Mutating a minibinder against a CYTH domain-containing protein

The target was a CYTH domain-containing protein, and the binder was a 73-residue miniprotein with three helices. Every structure and binding outcome described here was predicted by computation, and none was measured.

Target sequence: MEIERKFLVRKLPNLAGIRKVVYERYYLYKGNGIEIRIQKKMNRYEFERKIETTHLSRETQKFEITKQEFEFLKGQASEALVRDSYLISENPEVSIKIYHGRFEGLMRAEVEFKTEEEAEKFSAPEWFGSEISNSSLGRDSKLIDLTDEEFATELKVAV

Starting design: MTKEELEEKVDKLLEVVKEYKEKYGNSKEPEDRRKILKIIIEFLELINEAGKFDEYTEEELKGLALSIFKVLI

Here is the predicted structure of the unmutated complex.
């Protein structure tokens, strides 16, 4: 079970010394609260099936796949989402995602909680921007469907 | 591979897909989903091989591929 709240980053903290994890993600299916995606995470290849449970939480079935399986399945998808991930703190877990390609300019803070109660009680620090948990900027499956113009508009409006 | 060999493999994989869907289709365990994924990839590879024969249209093969992929959903 993943329980998250997501925000823009108003001021990027110092990332020196924090490990960068590079993601290359592809969507194979989206519909009826279910997403199927694959990703290259550094030198590992993963398959994920996500099932929406609440507006804050999703269940995830994740397992490692071979490179050959990844390359085959990638052929079924159209566009990559490429992003860097930095884990900057724990309790709660906070990570920063920096997007590339046509989504350049999006920096997202993601906070992961053990319970929905903890998520609801969380107070964002000043260096976070607007909460985007429910917007197209807050979910990669929705983000990838935006045109360049829609993305620019969404990013400008979310102050 | 010959057409007859392809058809035999397809028939056998269809039986395995039905068995795995019944046995694991409602499972939330990642290892069970992994088993389903492996069989579906083998089936999709056979559909690609079927595309080498003139008897099958691109639309028919795409429809079969989508039907098999839905087992993952």
């Amino acid at each position: 079970m993943e329980i998250e709240r997501k925000f823009l980053v108003r001021k990027l903290p110092n990332l020196a010394g924090i490990r960068k994890v590079v993601y290359e993600r592809y969507y194979l299916y989206k519909g009826n609260g279910i997403e199927i995606r694959i990703q290259k995470k550094m030198n590992r290849y993963e398959f994920e099936r996500k099932i929406e449970t609440t507006h804050l939480s999703r269940e995830t079935q994740k397992f490692e796949i071979t490179k050959q399986e990844f390359e085959f399945l990638k052929g079924q998808a159209s566009e990559a989402l490429v992003r860097d991930s930095y884990l900057i703190s724990e309790n709660p877990e906070v990570s920063i995602k920096i997007y590339h390609g046509r989504f350049e300019g999006l920096m997202r803070a993601e906070v992961e909680f053990k319970t929905e109660e903890e998520a609801e009680k969380f107070s964002a620090p000043e260096w976070f921007g607007s909460e985007i948990s429910n917007s197209s900027l807050g979910r990669d499956s929705k983000l990838i469907d935006l045109t360049d113009e829609e993305f620019a508009t969404e990013l400008k409006v979310a102050v | 591979m010959t057409k007859e060999e392809l058809e035999e493999k397809v028939d056998k994989l269809l039986e395995v897909v039905k068995e795995y869907k019944e046995k694991y289709g409602n499972s939330k365990e990642p290892e069970d989903r992994r088993k389903i994924l492996k069989i579906i990839i083998e089936f999709l590879e056979l559909i690609n091989e079927a595309g080498k024969f003139d008897e099958y249209t691109e639309e028919e093969l795409k429809g079969l591929a989508l039907s098999i992929f839905k087992v993952l959903i």

The starting design sat mainly on its second helix. Early in that helix, Pro30, Arg33 and Arg34 lay against the target's Phe63. Arg33 also touched the target's Gln61 and the like-charged Arg49, while Arg34 formed a salt bridge with the target's Glu69. Leu37 met the target's Phe47, Phe63 and Leu73, and further along, Ile41, Leu44 and Glu45 gathered around Phe72 on a target helix. From the binder's third helix, Phe69 and Leu72 reached the target's strand residues Leu28 and Phe47, respectively. Each mutant was made from the working design, meaning the best so far, and compared with it.

The affinity of the L44F, I73N mutant was estimated to be far lower than that of the starting design. Leu44 had rested on the target's Phe72, and the terminal Ile73 had touched the target's Tyr29 and hydrogen-bonded through its backbone to Arg49. The mutant could not be placed reliably. Extra bulk at 44 or lost hydrophobic surface at 73 could have been responsible.

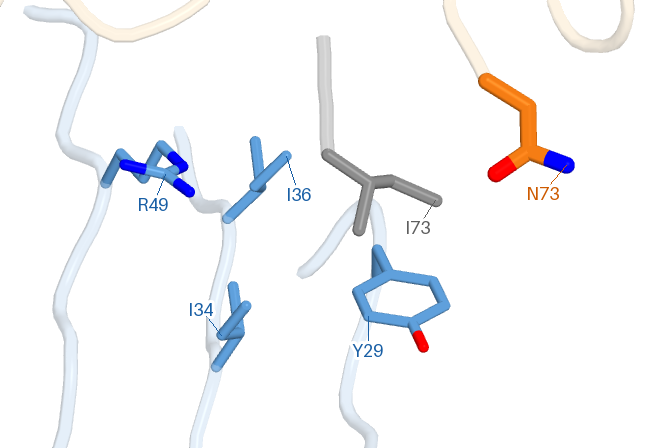
I73N laid onto the earlier pose near target Tyr29, Ile34, Ile36 and Arg49, with the old side chain gray, the new one orange and target residues blue. The close-ups each come from a single predicted structure, whose polar contacts are dashed; the text counts only contacts that most of the models share.

If I41A and E45S were made, the binder was expected to bind much worse. Ile41 had covered the target's Glu69, Phe72 and Leu73, and Glu45 had lain along Phe72. No dependable pose emerged, plausibly because shortening both side chains stripped away much of the surface facing the target helix.

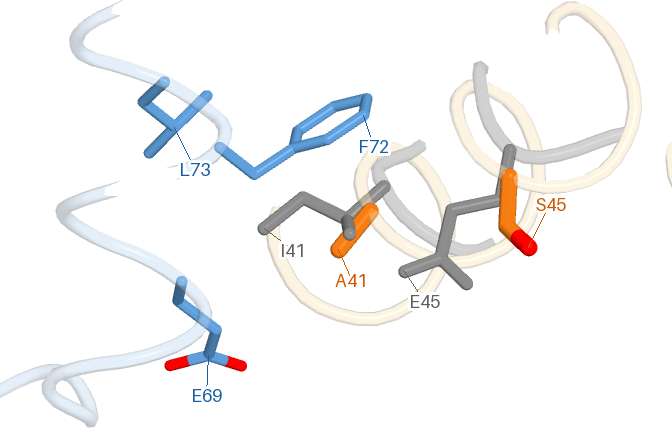
I41A and E45S laid onto the earlier pose beside target Glu69, Phe72 and Leu73.

In this model, R34F with I41K appeared to leave the binder far worse at binding. Its position on the target became uncertain. Phenylalanine could not reproduce Arg34's salt bridge to the target's Glu69, and lysine brought a charge to where Ile41 had met the target's Phe72 and Leu73. Either might have been costly.

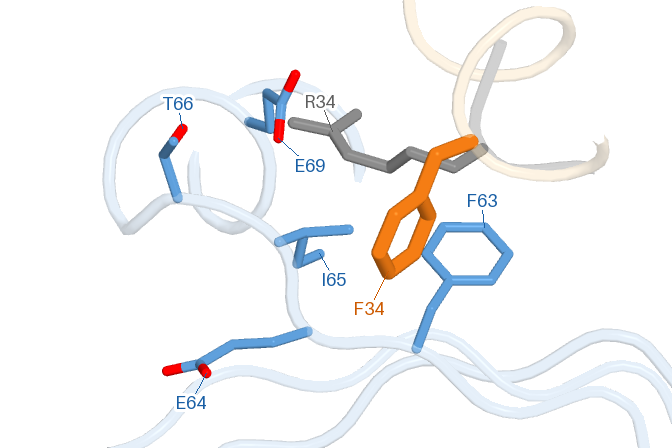
R34F laid onto the earlier pose near target Phe63, Glu64, Ile65, Thr66 and Glu69.

The predicted affinity of the P30V, R33P mutant decreased. Both original residues had touched the target's Phe63, and the mutant had no trustworthy pose. Proline suits the beginning of a helix but lacks the backbone NH needed further in, so moving it from 30 to 33 may have distorted the second helix.

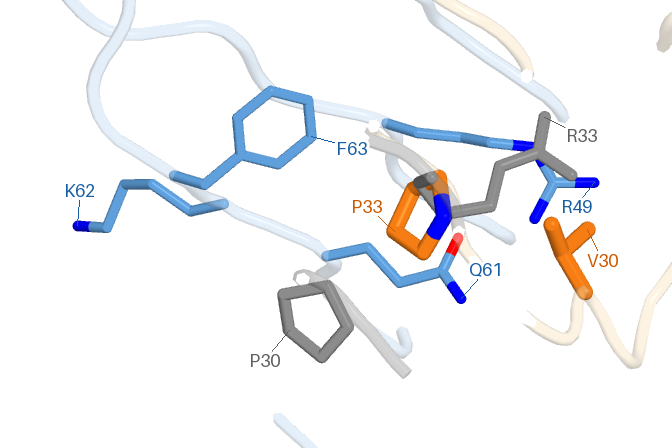
R33P and P30V with target Arg49, Gln61, Lys62 and Phe63.

Once R33Q and L66N were in place, the binder was predicted to bind more tightly. Gln33 kept the contacts with the target's Gln61 and Phe63 without holding a positive charge beside Arg49, which probably relieved a repulsion. On the third helix, Asn66 reached the target's Tyr29, whereas Leu66 had made no lasting contact. The binder's Arg34 also gained a hydrogen bond to the backbone of target Glu64, and Leu44 reached target Gln76. The mutations could not be credited separately, and both went into the working design.

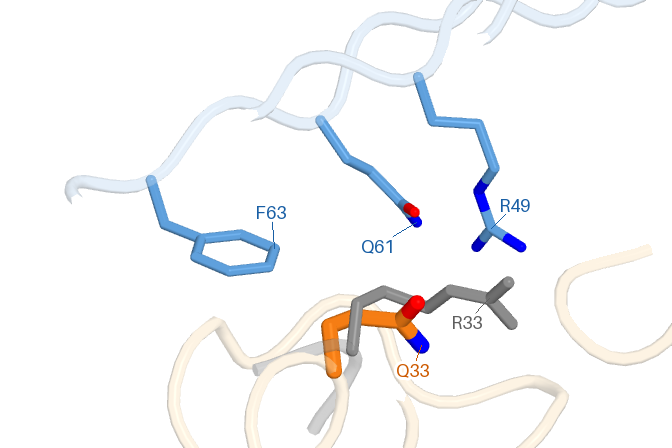
R33Q with target Arg49, Gln61 and Phe63.

The I41Y, I73M mutant's affinity was estimated to be far below that of the working design. Tyr41 kept the target's Phe72 but lost Glu69 and Leu73, and residue 73 moved from the target's Ile34 to Ile51 and Glu59. The whole binder shifted, separating its Leu44, Asn66 and Phe69 from the target's Phe72, Tyr29 and Leu28, respectively. One or both new side chains may not have fitted the earlier arrangement.

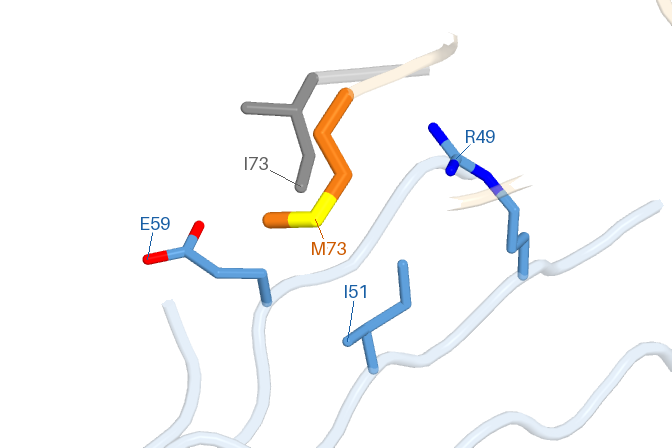
I73M near target Arg49, Ile51 and Glu59, with the old binder laid onto the new pose.

If L44M and A65T were introduced, much weaker binding was expected. Met44 touched the target's Phe72 and Gln76 just as leucine had, and Thr65 gave up only alanine's glancing contact with Gln76. The binder's Gly25 even gained a backbone hydrogen bond to target Arg49. The contacts did not explain so large a drop.

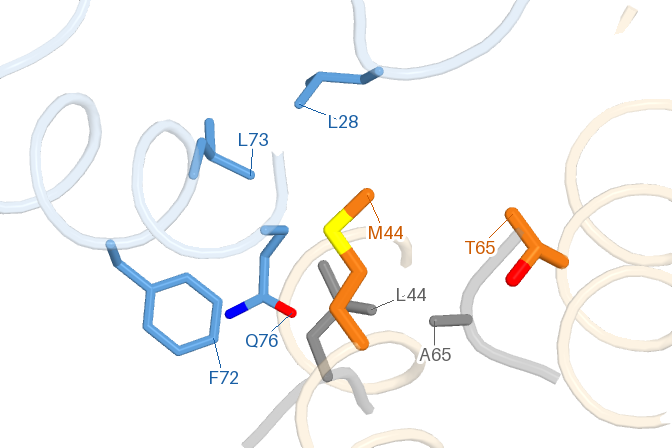
L44M and A65T with target Leu28, Phe72, Leu73 and Gln76.

In the model, A65Y with I73A appeared to make the binder better at binding. Where Ala65 had only grazed the target's Gln76, Tyr65 lay against the target's Leu28 and hydrogen-bonded to its backbone. Tyrosine seemed well suited there, offering a ring for the leucine and a hydroxyl for polar atoms. Ala73 still touched the target's Ile34, and the backbone of binder Gly25 bonded to target Arg49 and Gln61. Meanwhile, the binder's Lys28 lost its salt bridge to target Glu59, Arg34 lost its bond to target Glu64, and Ile41 left target Leu73. Both mutations were carried forward, their separate shares unknown.

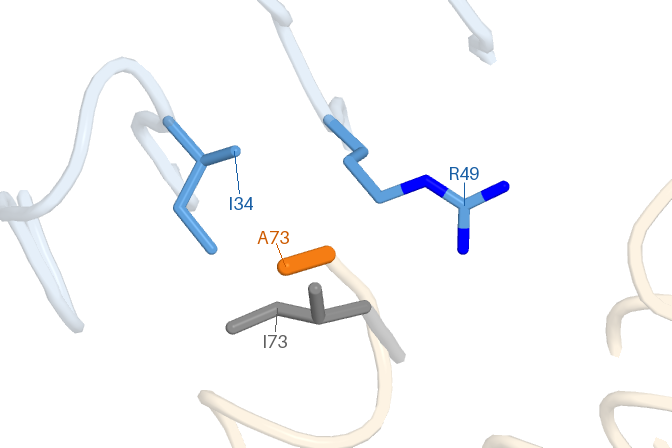
I73A with target Ile34 and Arg49.

The computed affinity of the L37F, K38E mutant fell sharply. Phe37 kept leucine's contacts with the target's Phe47, Phe63 and Ile65 and added Glu69 and Leu73, while residue 38 stayed clear of the target. The binder's Lys28 and Ile41 regained target Glu59 and Leu73, but Ile41 lost target Glu69 and Asn66 lost target Tyr29. The ring may have been too large to let the rest of the binder settle. Touching more residues did not amount to a better predicted fit.

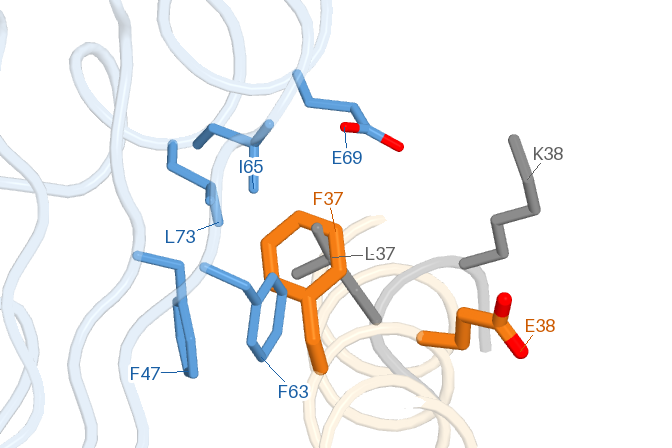
L37F and K38E with target Phe47, Phe63, Ile65, Glu69 and Leu73.

Once E8K and F43Y were made, the binder was modelled as binding more tightly. Neither position, on the first and second helices respectively, had a steady contact with the target before or after, and the only interface change was the loss of binder Gly25's bond to target Gln61. The contacts offered no explanation, although an effect on the binder's own fold or charge was possible. This mutant became the working design.

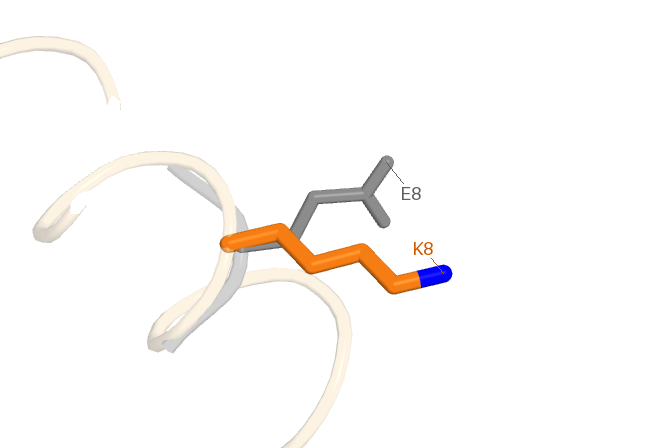
E8K, with no target residue close enough to be drawn.

The L44Q, N66S mutant was estimated to have much lower affinity than the working design. Gln44 still touched the target's Phe72 and also reached Gln76, but it offered the aromatic ring a polar amide in place of leucine's hydrocarbon. Ser66, perhaps too short, no longer reached the target's Tyr29. Although the binder's Ile40 gained target Phe47, Tyr65 lost both its packing and its hydrogen bond with target Leu28, suggesting that the third helix was less well seated.

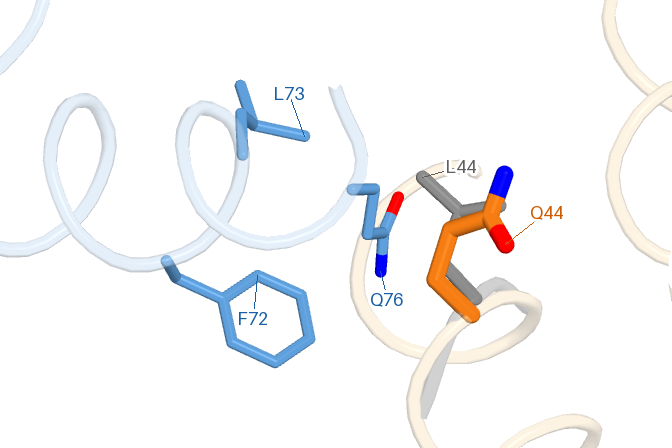
L44Q with target Phe72, Leu73 and Gln76.

If Q33N and Y65M were made, the binder was predicted to bind far worse. Asn33 kept glutamine's contact with the target's Phe63, but Met65 lost both of tyrosine's interactions with target Leu28 and merely brushed Gln76. The binder's Asn66 also left target Tyr29. Its Gly25 and Ser27 gained backbone bonds to target Gln61, while Lys21 approached the like-charged target Arg49. Losing the tyrosine seemed the likelier cause, though it was not tested alone.

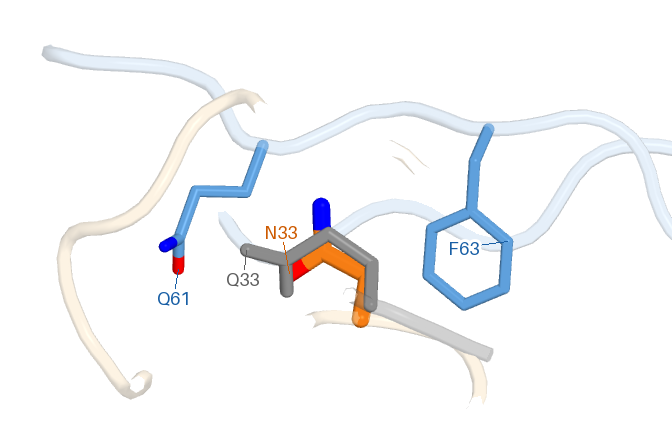
Q33N with target Gln61 and Phe63.

In this model, K12E with V16I appeared to leave the binder no better or worse at binding. Both positions lay on the first helix and made no steady contact with the target in either form, which probably explained why even a charge reversal was tolerated. The working design was kept.

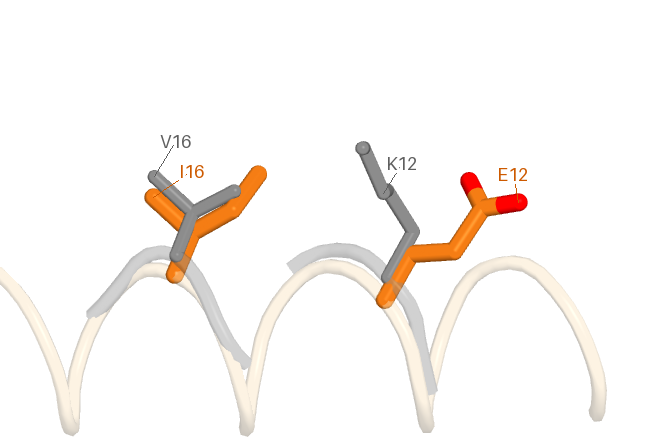
K12E and V16I, with no target residue close enough to be drawn.

The predicted affinity of the K21R, L37A mutant decreased greatly. Residue 21 had no lasting contact as lysine or arginine. Ala37 retained only the target's Phe63, losing Phe47 and Ile65, and probably left a gap in this hydrophobic patch. The binder's Ile40 moved onto target Phe47, and Tyr24 and Gly25 made backbone bonds to target Gln61, apparently without compensating.

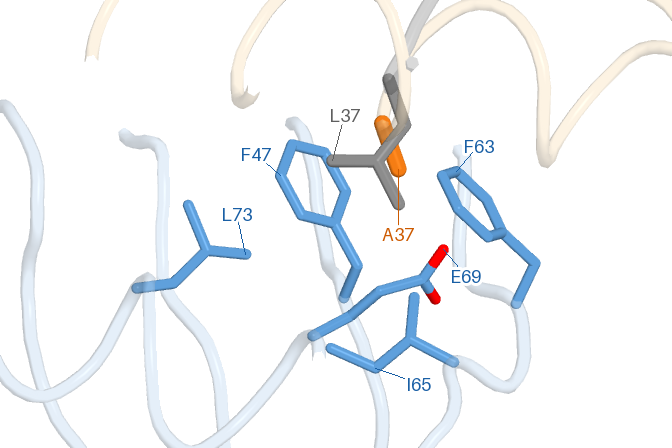
L37A with target Phe47, Phe63, Ile65, Glu69 and Leu73.

Once Y65I and N66L were in place, the binder was expected to bind far more loosely. Leu66 touched the target's Tyr29 as asparagine had, but Ile65 lost target Leu28 and only skimmed Gln76. The binder's Gly25 and Leu44 gained target Gln61 and Gln76, and Lys21 again neared target Arg49. Like methionine, isoleucine has neither ring nor hydroxyl, so hydrophobicity alone seemed insufficient at 65.

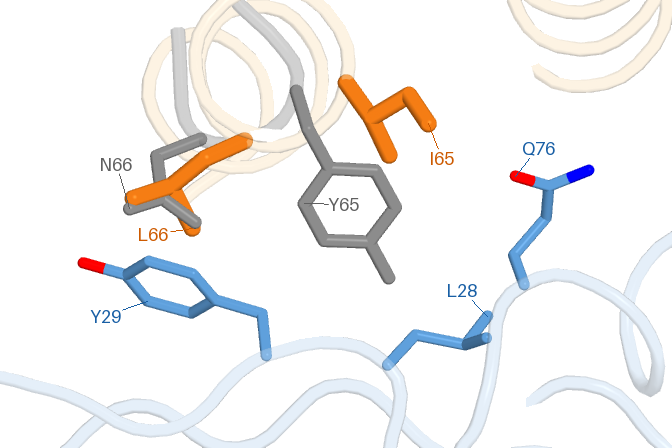
Y65I and N66L with target Leu28, Tyr29 and Gln76.

The affinity of the I40F, N48Q mutant was estimated to be lower than that of the working design. Both second-helix positions had been at the fringe of the interface. Phe40 now pressed on the target's Phe47 and Leu73, and Gln48 on Phe72. The binder's Gly25 regained target Gln61, but Tyr65 stopped packing against target Leu28 and Lys21 came close to target Arg49. The added bulk may have displaced a more useful contact.

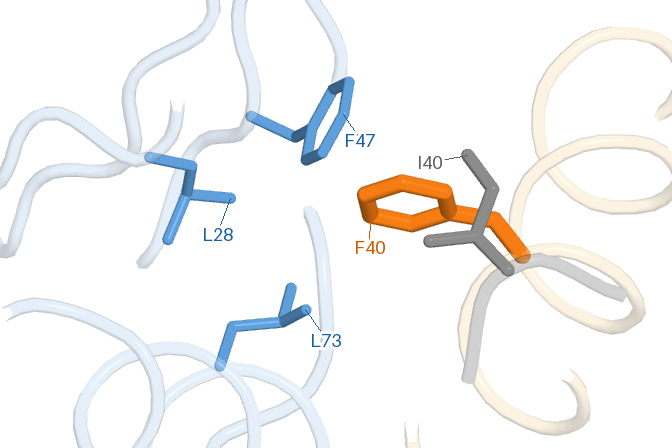
I40F with target Leu28, Phe47 and Leu73.

If N26E and L37T were introduced, the binder was predicted to bind much worse. In the loop before the second helix, Asn26 had lightly touched the target's Gln61, whereas Glu26 sat near the like-charged Glu59. Thr37, smaller and more polar than leucine, kept the target's Phe47 and Phe63 but lost Ile65. Repulsion and poorer filling could both have contributed, despite the binder's Ile41 and Leu44 reaching target Leu73 and Gln76.

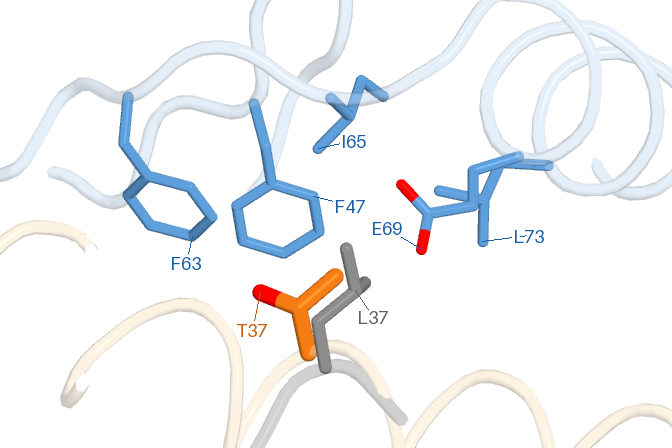
L37T with target Phe47, Phe63, Ile65, Glu69 and Leu73.

In the model, L44P with F69Y appeared to leave the binder much worse at binding. Leu44 had rested on the target's Phe72, and Phe69 among the target's Leu28, Tyr29 and Ile36. No reliable pose was found. Proline probably disrupted the second helix, and the added hydroxyl at 69 may also have suited its largely hydrophobic surroundings poorly.

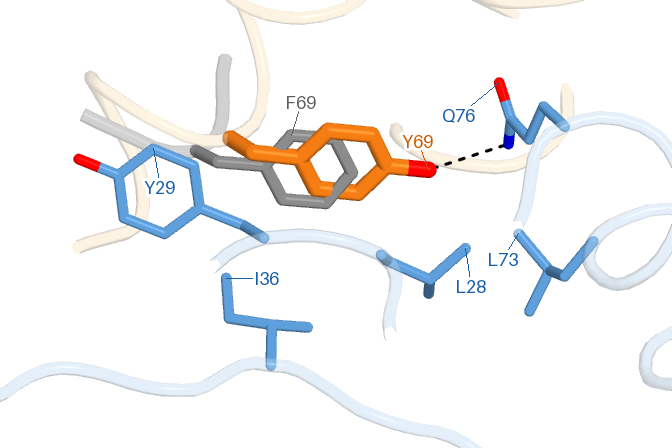
F69Y with target Leu28, Tyr29, Ile36, Leu73 and Gln76.

The computed affinity of the E45D, N66D mutant was roughly maintained. Asp45 still touched the target's Phe72, Asp66 still touched Tyr29, and the binder's Leu44 picked up target Gln76. Aspartate keeps glutamate's charge and nearly matches asparagine's shape, which may explain the tolerance. The working design was unchanged.

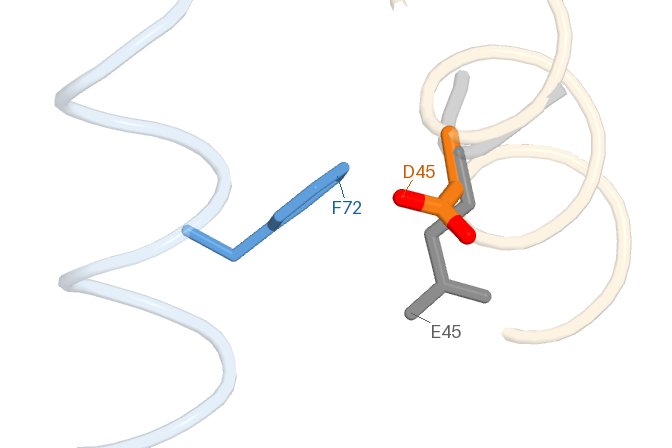
E45D with target Phe72.

The best design overall carried E8K, R33Q, F43Y, A65Y, L66N and I73A. It was predicted to bind far better than the starting design, with a confidently modelled interface.

Final design: MTKEELEKKVDKLLEVVKEYKEKYGNSKEPEDQRKILKIIIEYLELINEAGKFDEYTEEELKGLYNSIFKVLA

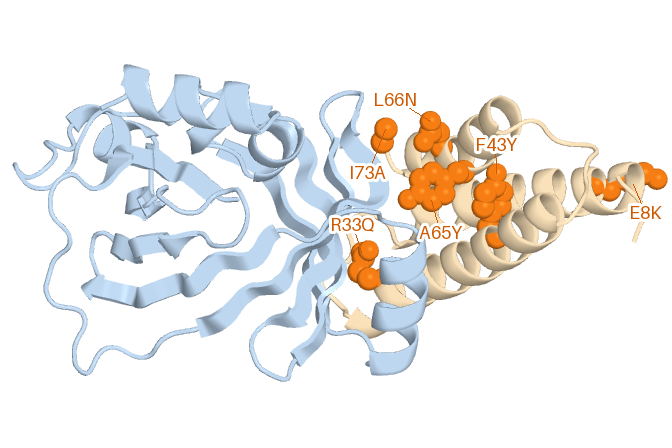
The final complex, with the target pale blue, the binder pale orange and side chains that differ from the start as orange spheres.

Because mutations came in pairs, preferences at single positions remained inferences. On the binder's second helix, the predictions favored medium-sized aliphatic side chains: Leu37 against the target's Phe47, Phe63 and Ile65, Ile41 against Glu69 and Phe72, and Leu44 against Phe72. Every mutant that altered one of these fared far worse, whether the replacement was smaller, larger, polar or as similar as methionine. Neutral Gln33 was favored beside the target's Phe63, with Arg34 retained next to it, and either acidic residue served at 45.

On the third helix, the predictions favored Tyr65, which both packed and hydrogen-bonded with the target's Leu28, and retained Phe69 against the target's Leu28, Tyr29 and Ile36. Asparagine or aspartate at 66 suited the target's Tyr29, where the binder's Lys70 also lay, and alanine at 73 sufficed for the target's Ile34. The backbones of binder Gly25 and Leu72 engaged the target's Arg49. The predictions argued against prolines inside the second helix, like charges near the target's Arg49 or Glu59, and added bulk that gained contacts locally while loosening the third helix from the target's Leu28 and Tyr29.